# Interface edits in an antibody Fv against a PfkB domain protein

The starting design was an antibody Fv modelled across strands, helices and loops of a carbohydrate kinase PfkB domain-containing protein from Oliverpabstia intestinalis. All structures and binding outcomes were computed, and none was measured.

Target sequence: MRLAAIGDNCVDFYEKQGWAYPGGNAVNVAAYGRQLGMDAAYLGWIGTDNFGDMMQEKLKEQDVETVRMQRKQGKTAITYIELLDGDRKFGEDFLNVLEGFQLSDGDLQYLAGFLNKALEGEPLKRCMEAGAKKAALTISHFGAW

Starting design: VH: QVQLQESGPGLVAPSQSLSITCTVSGFSLTSAKVNWVRQPPGKGLEWLGMIWYDGDTYYNSALKSRLSISKDNSKSQVFLKMNSLHTDDTARYYCARLKPLRLAYWGQGTTVTVSS VL: DIVLTQSPASLSASVGETVTITCRASGNIYELIAWYQQKQGKSPQLLVYYADYLEDGVPSRFSGSGSGTQYSLKINSLQPDDFGSYYCQHRYGPPLTFGGGTKLEIK

Predicted structure:
Amino acid sequence: MRLAAIGDNCVDFYEKQGWAYPGGNAVNVAAYGRQLGMDAAYLGWIGTDNFGDMMQEKLKEQDVETVRMQRKQGKTAITYIELLDGDRKFGEDFLNVLEGFQLSDGDLQYLAGFLNKALEGEPLKRCMEAGAKKAALTISHFGAW
Amino acid sequence: QVQLQESGPGLVAPSQSLSITCTVSGFSLTSAKVNWVRQPPGKGLEWLGMIWYDGDTYYNSALKSRLSISKDNSKSQVFLKMNSLHTDDTARYYCARLKPLRLAYWGQGTTVTVSS
Amino acid sequence: DIVLTQSPASLSASVGETVTITCRASGNIYELIAWYQQKQGKSPQLLVYYADYLEDGVPSRFSGSGSGTQYSLKINSLQPDDFGSYYCQHRYGPPLTFGGGTKLEIK
């Protein structure tokens, strides 16, 4: 089973503790999918900063495909988080490079190929060639979870 | 309009305690983080500590045993107390509001002289 | 604790010159650094935060740069109003230490 997660990422910054971790809903779904034994890819934008380096490195350590995790000039998104009696309280966000996030034709081709390759068990080349025909079907499988 | 104003004793004898009040307006201490910074004459800025909106405090490691920061949310006041003063504690003392990534709002500072 | 080593400690320059002040951190601070200007007898004023974001109202002749452990503040075309002291401060969690400062004096 293959899973593609799109868009939302940030560094979760715990200011009191000086801790920084990868976060964001789409990034977490991709990482969790890998932990469940799925092939997973993440598509989105990170900055050219050190937090961008950290995000990419951590996703690679989880074996998430990052071919469409693109570096955009600027800062990676960051969310301030506090621990209050063990619970997470979300503070101020800075979307930074994500303010302009859009899927390109290349992203759509990758999605179609990646998800089609997973369903058919075909090489990457065939996934790219078949991708546009099946992109809508594969995307709707995500909503059936 | 965000404002911070320090009020302190001016002159204090060695071995005594220092108490400085930071009075704030234009924001609530229940949603803010306040820092204390000092500057000895002719020297650089030294971070002393901070208090979070929930009352948690953090201190300069070298001064921790002598420092206490507290607040009264209803009076819009933050307090700095320093015990066992030395002449080296002579400085201008500032309070400043912490915003994410920066200290954006500073008080005018109050000068404290520690002298016999 | 993160230690910030700021250099030079003092600098003399003429109006119109371009100067650069550096700040080295003892560990990676992920661009979580701010720069402050302090004029004689005044409170510090924020210039730059997040390494290269310019605070509203600060002239564009000020710029910050750097990553990891190495950071700089650049002042193009010095004006008479730019003389004073400059401080870096990291924001990567308490203690939020300052650099030692740079005194910028008119030649």
């Amino acid at each position: 089973m293959r899973l593609a997660a799109i868009g939302d990422n940030c560094v979760d910054f715990y200011e009191k503790q000086g801790w920084a971790y990868p976060g964001g809903n789409a990034v977490n779904v991709a990482a969790y999918g890998r932990q469940l034994g799925m092939d997973a890819a993440y598509l989105g934008w990170i900055g050219t900063d050190n937090f961008g380096d950290m995000m990419q490195e951590k996703l690679k350590e989880q074996d998430v495909e990052t071919v469409r995790m693109q570096r955009k000039q600027g800062k990676t998104a960051i969310t301030y988080i506090e621990l209050l009696d063990g619970d997470r309280k979300f503070g101020e966000d800075f979307l930074n490079v994500l303010e302009g996030f859009q899927l390109s034709d290349g992203d759509l081709q990758y999605l179609a190929g990646f998800l089609n390759k997973a369903l058919e068990g075909e090489p990457l080349k065939r996934c790219m060639e078949a991708g546009a025909k099946k992109a809508a079907l594969t995307i709707s499988h995500f909503g059936a979870w | 309009q965000v404002q911070l104003q320090e009020s302190g004793p001016g002159l204090v004898a060695p071995s005594q305690s220092l108490s400085i009040t930071c009075t704030v307006s234009g924001f609530s201490l229940t949603s803010a983080k306040v820092n204390w910074v000092r500057q000895p004459p002719g020297k650089g800025l030294e971070w002393l500590g901070m208090i979070w909106y929930d009352g948690d405090t953090y201190y300069n490691s070298a001064l921790k045993s002598r420092l206490s920061i507290s607040k009264d949310n209803s009076k819009s006041q933050v307090f700095l107390k320093m015990n066992s003063l030395h002449t080296d504690d002579t400085a201008r003392y500032y309070c400043a509001r912490l915003k994410p990534l920066r200290l954006a709002y500073w008080g005018q500072g109050t000068t404290v002289t520690v002298s016999s | 604790d993160i230690v910030l080593t700021q250099s030079p400690a003092s600098l003399s320059a003429s109006v119109g010159e371009t100067v650069t002040i550096t700040c080295r951190a003892s560990g990676n601070i992920y661009e979580l650094i701010a720069w402050y200007q302090q004029k004689q007898g005044k409170s510090p004023q924020l210039l730059v935060y997040y390494a290269d974001y310019l605070e509203d109202g600060v002239p564009s002749r000020f710029s910050g740069s750097g990553s990891g452990t190495q950071y700089s503040l650049k002042i193009n075309s010095l004006q008479p109003d730019d003389f004073g002291s400059y401080y870096c401060q990291h924001r990567y969690g308490p203690p939020l230490t300052f650099g030692g400062g740079t005194k910028l004096e008119i030649k």

Residues were numbered sequentially along each chain. Heavy-chain Lys33 formed a salt bridge with target Glu15, while heavy-chain Asp54 and Asp56 paired with target Lys16. The third heavy-chain loop rested against target Tyr80. The light chain covered target Phe13 and Phe51 and made polar contacts with target Asn50 and Lys75.

## 1. Heavy-chain Leu98 to Tyr and Pro100 to Tyr, light-chain Tyr92 to Thr

Heavy-chain Leu98 grazed target Glu15, and heavy-chain Pro100 lay against target Tyr80, Glu92 and Phe94. Light-chain Tyr92 contacted target Phe13 and Gly18, hydrogen-bonding to the latter's backbone.

Predicted binding deteriorated sharply, and the starting design remained the parent sequence. The variant could not be placed reliably on the target. Two added rings may have crowded the heavy-chain loop, but no edit was tested separately.

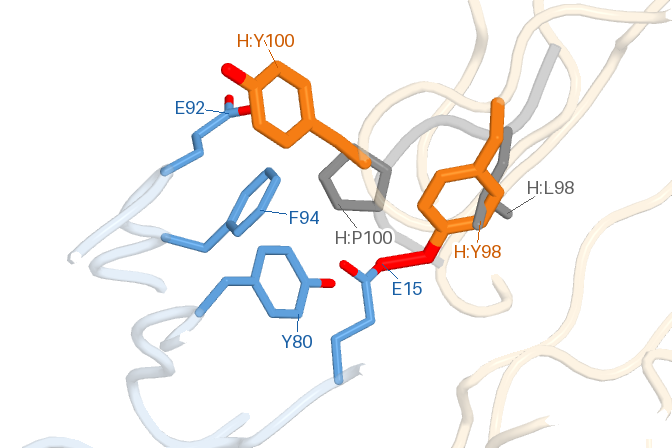
Heavy-chain Pro100 to Tyr and Leu98 to Tyr, with old side chains gray, new ones orange, and target Glu15, Tyr80, Glu92 and Phe94 blue. Here and below, any dashes link polar atoms that lie close in one sampled model; a bond that most other predictions lack is treated as absent in the text.

## 2. Light-chain Tyr30 to Phe and Leu96 to Tyr

Light-chain Tyr30 rested on target Asn50 and Phe51, whereas light-chain Leu96 had no consistent partner.

Predicted affinity rose substantially, and both edits were carried forward. Light-chain Phe30 kept the same contacts, while light-chain Tyr96 reached target Glu15 and hydrogen-bonded to it. Light-chain Asn28 also gained a hydrogen bond to target Asn50. Tyrosine's reach toward the carboxylate offered a plausible explanation, although either edit could have contributed.

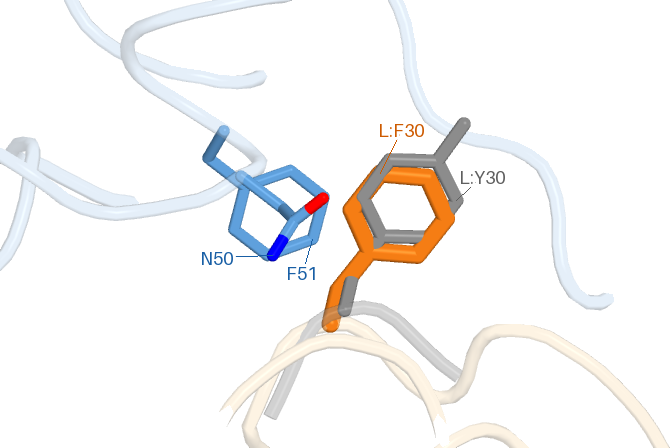
Light-chain Tyr30 to Phe beside target Asn50 and Phe51.

## 3. Heavy-chain Pro100 to Val, light-chain Leu32 to Tyr

Heavy-chain Pro100 contacted target Tyr80, and light-chain Leu32 sat against target Phe13 and Phe51.

The pair seemed to diminish predicted affinity greatly and was discarded. No dependable bound arrangement emerged. Losing proline may have loosened the loop, or tyrosine may have been too large for the aromatic patch.

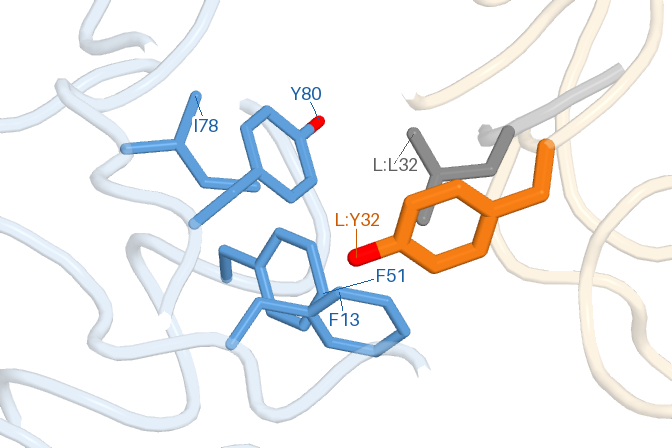
Light-chain Leu32 to Tyr among target Phe13, Phe51, Ile78 and Tyr80.

## 4. Heavy-chain Leu101 to Pro, light-chain Arg91 to His and Tyr92 to Phe

Heavy-chain Leu101 lay against target Phe94. Light-chain Arg91 brushed target Phe13, and light-chain Tyr92 contacted target Phe13 and Gly18.

Binding was predicted to improve, and this variant became the parent sequence. Heavy-chain Pro101 only skimmed target Tyr80 and Phe94, and light-chain His91 remained marginal. Light-chain Phe92 preserved the packing but lost the hydrogen bond to target Gly18. These contacts did not explain the gain, which may have involved loop shape or the cost of burying polar groups.

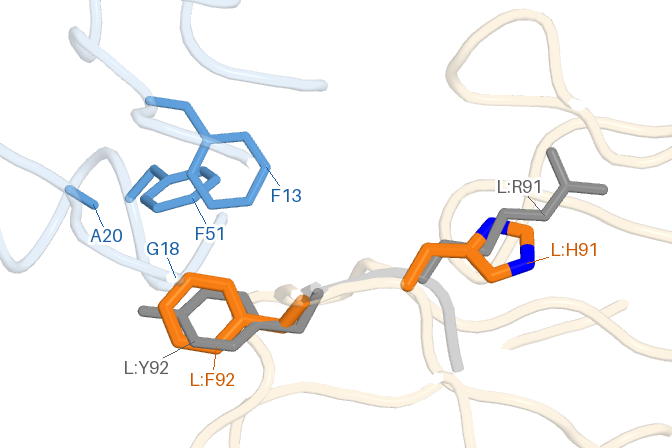
Light-chain Tyr92 to Phe and Arg91 to His near target Phe13, Gly18, Ala20 and Phe51.

## 5. Heavy-chain Lys33 to Arg and Pro101 to Glu, light-chain Pro94 to Asp

Heavy-chain Lys33 paired with target Glu15, heavy-chain Pro101 lightly touched target Tyr80 and Phe94, and light-chain Pro94 rested on target Lys16.

Computed affinity fell steeply, so the edits were dropped. The complex was too uncertain to assign contacts. Exchanging two prolines for acids could have disturbed both loops, and the bulkier arginine might have fitted poorly despite retaining its charge.

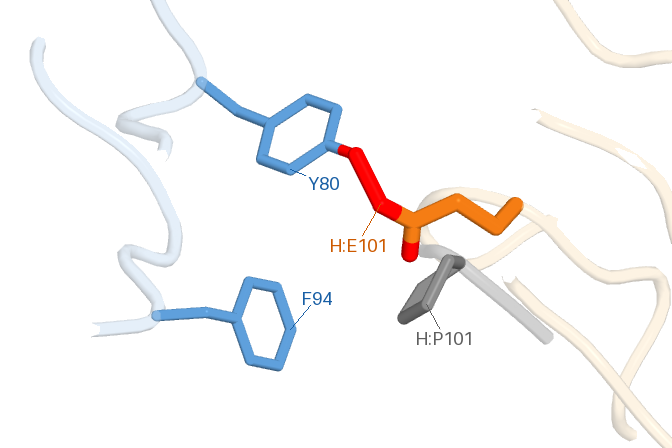
Heavy-chain Pro101 to Glu near target Tyr80 and Phe94.

## 6. Light-chain Ala51 to Ser

Light-chain Ala51 made no lasting contact with the target.

The edit seemed to leave predicted affinity intact and was not retained. Serine likewise found no partner, suggesting that its hydroxyl added nothing to the interface.

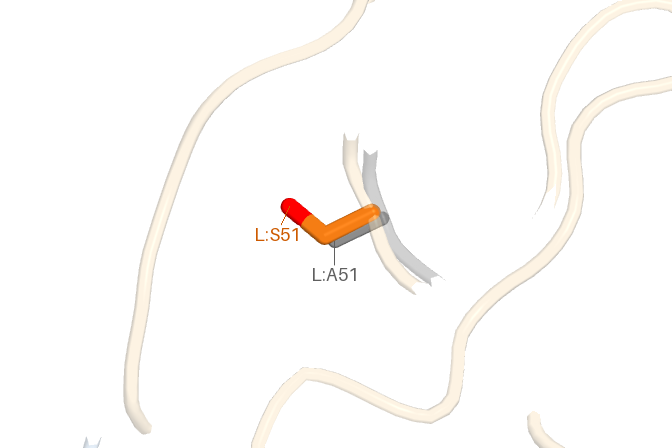
Light-chain Ala51 to Ser, with no target residue near enough to be shown.

## 7. Heavy-chain Lys33 to Gln, light-chain Gly93 to Arg

Heavy-chain Lys33 formed its salt bridge with target Glu15, while light-chain Gly93 grazed target Phe13, Glu15 and Gly18.

Modelled binding deteriorated markedly versus the parent sequence, which was kept. Heavy-chain Gln33 scarcely reached target Glu15 and Glu82, and heavy-chain Trp52 and Tyr53 each lost an interaction with target Glu82. Light-chain Arg93 hydrogen-bonded to the backbone of target Gly18. Removing a positive charge beside two acids was a likely cost, though replacing glycine may also have strained the light-chain loop.

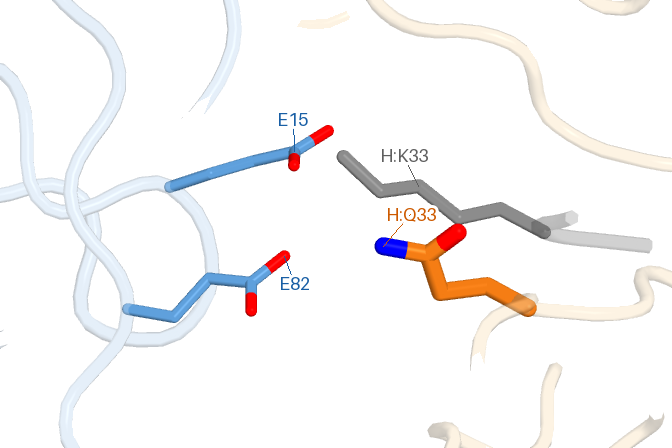
Heavy-chain Lys33 to Gln beside target Glu15 and Glu82.

## 8. Light-chain His91 to Arg and Phe92 to Tyr

Light-chain His91 brushed target Phe13, and light-chain Phe92 lay against target Phe13 and Gly18. Both edits restored starting residues.

Predicted affinity went down, and the reversions were rejected. Light-chain Arg91 stayed marginal, light-chain Tyr92 regained its hydrogen bond to target Gly18, and heavy-chain Trp52 gained one to target Glu82. Added hydrogen bonds thus did not ensure improvement. The light-chain pair had probably contributed in variant 4, though its two edits remained unseparated.

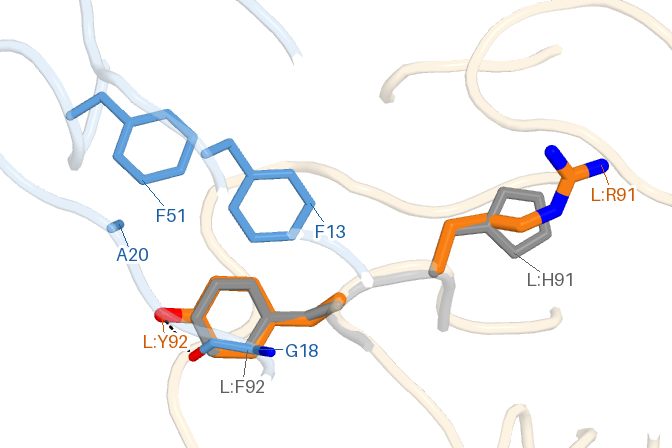
Light-chain Phe92 to Tyr and His91 to Arg near target Phe13, Gly18, Ala20 and Phe51.

## 9. Light-chain Asp52 to Glu

Light-chain Asp52 formed a salt bridge with target Lys75.

The edit appeared to leave computed affinity about the same and was not adopted. Glutamate kept the bridge and added packing, and light-chain Glu31 also paired with target Lys75. Light-chain Gly68 replaced Asn28 as a hydrogen-bond partner of target Asn50. Either acid apparently suited the lysine.

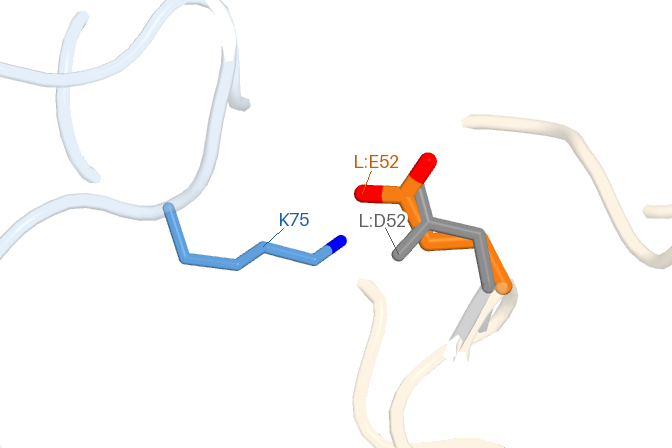
Light-chain Asp52 to Glu beside target Lys75.

## 10. Heavy-chain Tyr53 to Arg

Heavy-chain Tyr53 lay against target Glu82 and hydrogen-bonded to it.

Predicted binding improved over the parent sequence, and the edit was kept. Arginine formed a salt bridge with target Glu82, and heavy-chain Lys33 gained one with target Glu92. Better charge matching with these acidic strand residues probably outweighed the lost hydrogen bond between light-chain Tyr96 and target Glu15.

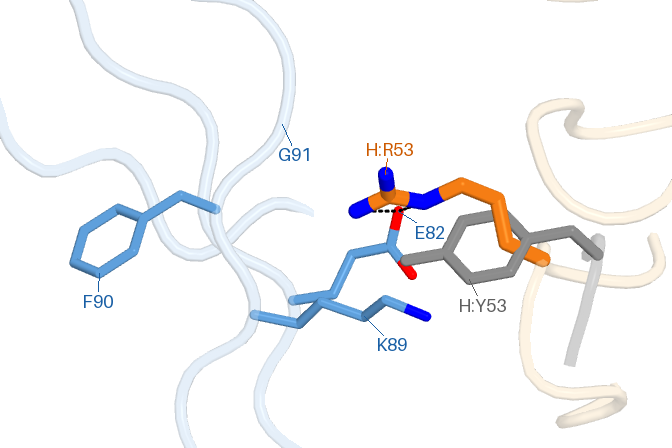
Heavy-chain Tyr53 to Arg near target Glu82, Lys89, Phe90 and Gly91.

## 11. Heavy-chain Trp52 to Lys, light-chain Leu32 to Met

Heavy-chain Trp52 spanned target Glu15, Lys16 and Glu82. Light-chain Leu32 contacted target Phe13 and Phe51.

Modelled affinity dropped sharply, and neither edit was kept. Heavy-chain Lys52 hardly reached target Lys16 and Glu82, and the salt bridges from heavy-chain Asp54 to target Lys16 and heavy-chain Lys33 to target Glu92 disappeared. Light-chain Met32 retained its contacts and added target Tyr80. Replacing a broad ring with a positive charge near target Lys16 seemed the likelier cause, but was not isolated.

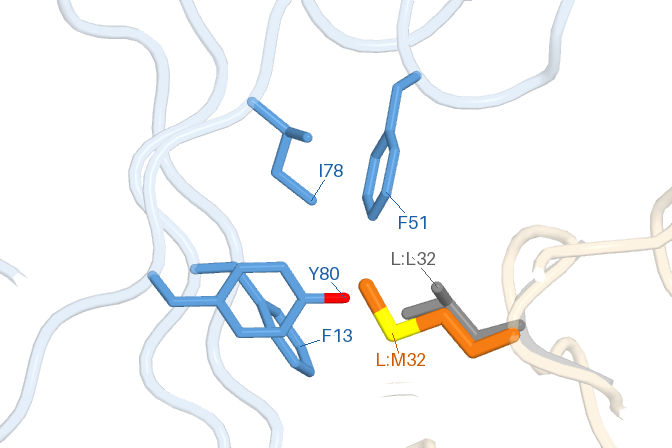
Light-chain Leu32 to Met among target Phe13, Phe51, Ile78 and Tyr80.

## 12. Light-chain Tyr50 to Ser and Phe92 to Leu

Light-chain Tyr50 held target Lys75 through packing and a backbone hydrogen bond. Light-chain Phe92 covered target Phe13 and Gly18.

The edits seemed to have little effect on predicted affinity, and the parent sequence stood. Light-chain Ser50 preserved both interactions, while light-chain Leu92 kept only target Phe13. Heavy-chain Arg102 replaced Lys33 in pairing with target Glu92. Neither ring appeared essential, perhaps because a backbone bond and nonpolar packing could survive with smaller side chains.

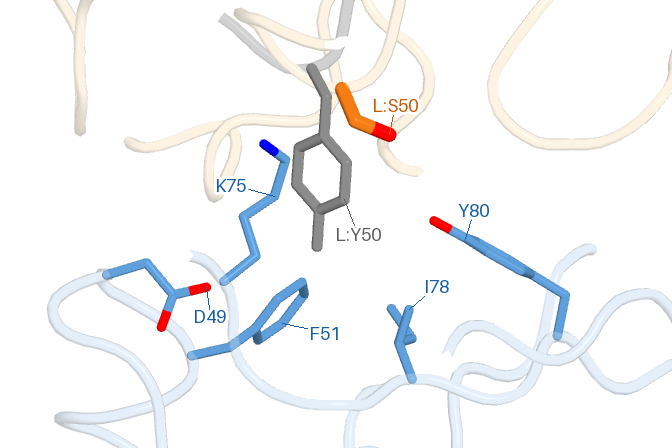
Light-chain Tyr50 to Ser near target Asp49, Phe51, Lys75, Ile78 and Tyr80.

## 13. Heavy-chain Leu98 to Gly

Heavy-chain Leu98 made only glancing contact with target Glu15.

Binding was predicted to deteriorate, so leucine stayed. Glycine had no stable target contact. Although some packing appeared elsewhere, heavy-chain Lys33 lost its packing against target Glu15, and light-chain Glu31 lost its hydrogen bonds to target Asn50. Leucine may therefore have supported the loop and the seating of the Fv.

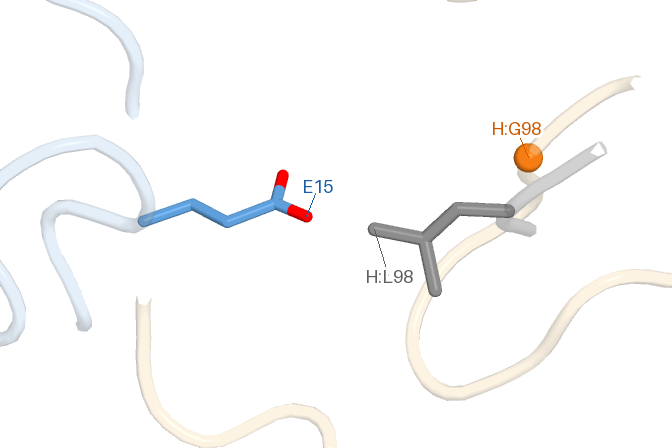
Heavy-chain Leu98 to Gly near target Glu15.

## 14. Heavy-chain Pro100 to Leu, light-chain Gly93 to Leu

Heavy-chain Pro100 rested on target Tyr80 and Glu92, and light-chain Gly93 skimmed target Phe13, Glu15 and Gly18.

Computed affinity was far lower, and the variant was set aside. Heavy-chain Leu100 contacted target Glu15 and Tyr80, and light-chain Leu93 met target Gln17. Target Glu92 switched from heavy-chain Lys33 to Lys99, while light-chain Pro94 lost target Lys16. Either leucine may have disrupted a backbone shape that depended on proline or glycine.

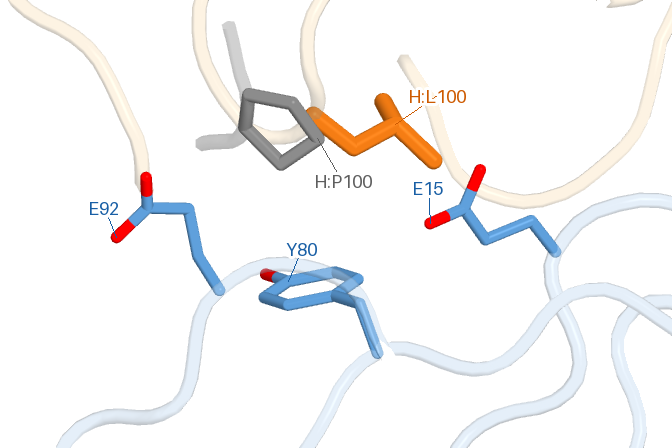
Heavy-chain Pro100 to Leu beside target Glu15, Tyr80 and Glu92.

## Final design and target preferences

Variant 10 was the best overall, with a confidently modelled interface and far better predicted binding than the start. It carried heavy-chain Tyr53 to Arg and Leu101 to Pro, with light-chain Tyr30 to Phe, Arg91 to His, Tyr92 to Phe and Leu96 to Tyr.

Final design: VH: QVQLQESGPGLVAPSQSLSITCTVSGFSLTSAKVNWVRQPPGKGLEWLGMIWRDGDTYYNSALKSRLSISKDNSKSQVFLKMNSLHTDDTARYYCARLKPPRLAYWGQGTTVTVSS VL: DIVLTQSPASLSASVGETVTITCRASGNIFELIAWYQQKQGKSPQLLVYYADYLEDGVPSRFSGSGSGTQYSLKINSLQPDDFGSYYCQHHFGPPYTFGGGTKLEIK

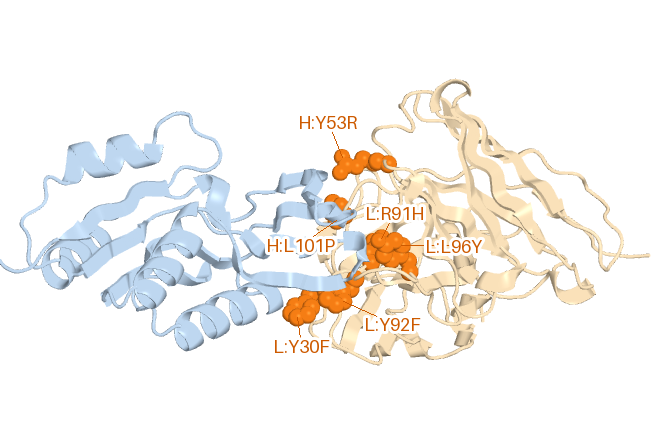
The final complex, with the target pale blue, the Fv pale orange and side chains differing from the start as orange spheres.

The predictions favored positive heavy-chain Lys33 and Arg53 facing the acidic patch of target Glu15, Glu82 and Glu92. Acidic heavy-chain Asp54 and Asp56 and aromatic Trp52 and Tyr58 surrounded target Lys16. Nonpolar light-chain residues 30, 32 and 92 suited target Phe13 and Phe51, and either acid at light-chain position 52 served target Lys75. Light-chain Phe30 and Tyr96 were favored as a pair, although the tyrosine's hydrogen bond did not persist.

The predictions disfavored glycine at heavy-chain position 98 and the joint return of light-chain Arg91 and Tyr92. Every variant replacing heavy-chain Lys33, Trp52 or Pro100, or light-chain Leu32, Gly93 or Pro94, had much weaker predicted binding. Although those edits always came in combination, the predictions favored leaving these residues in place.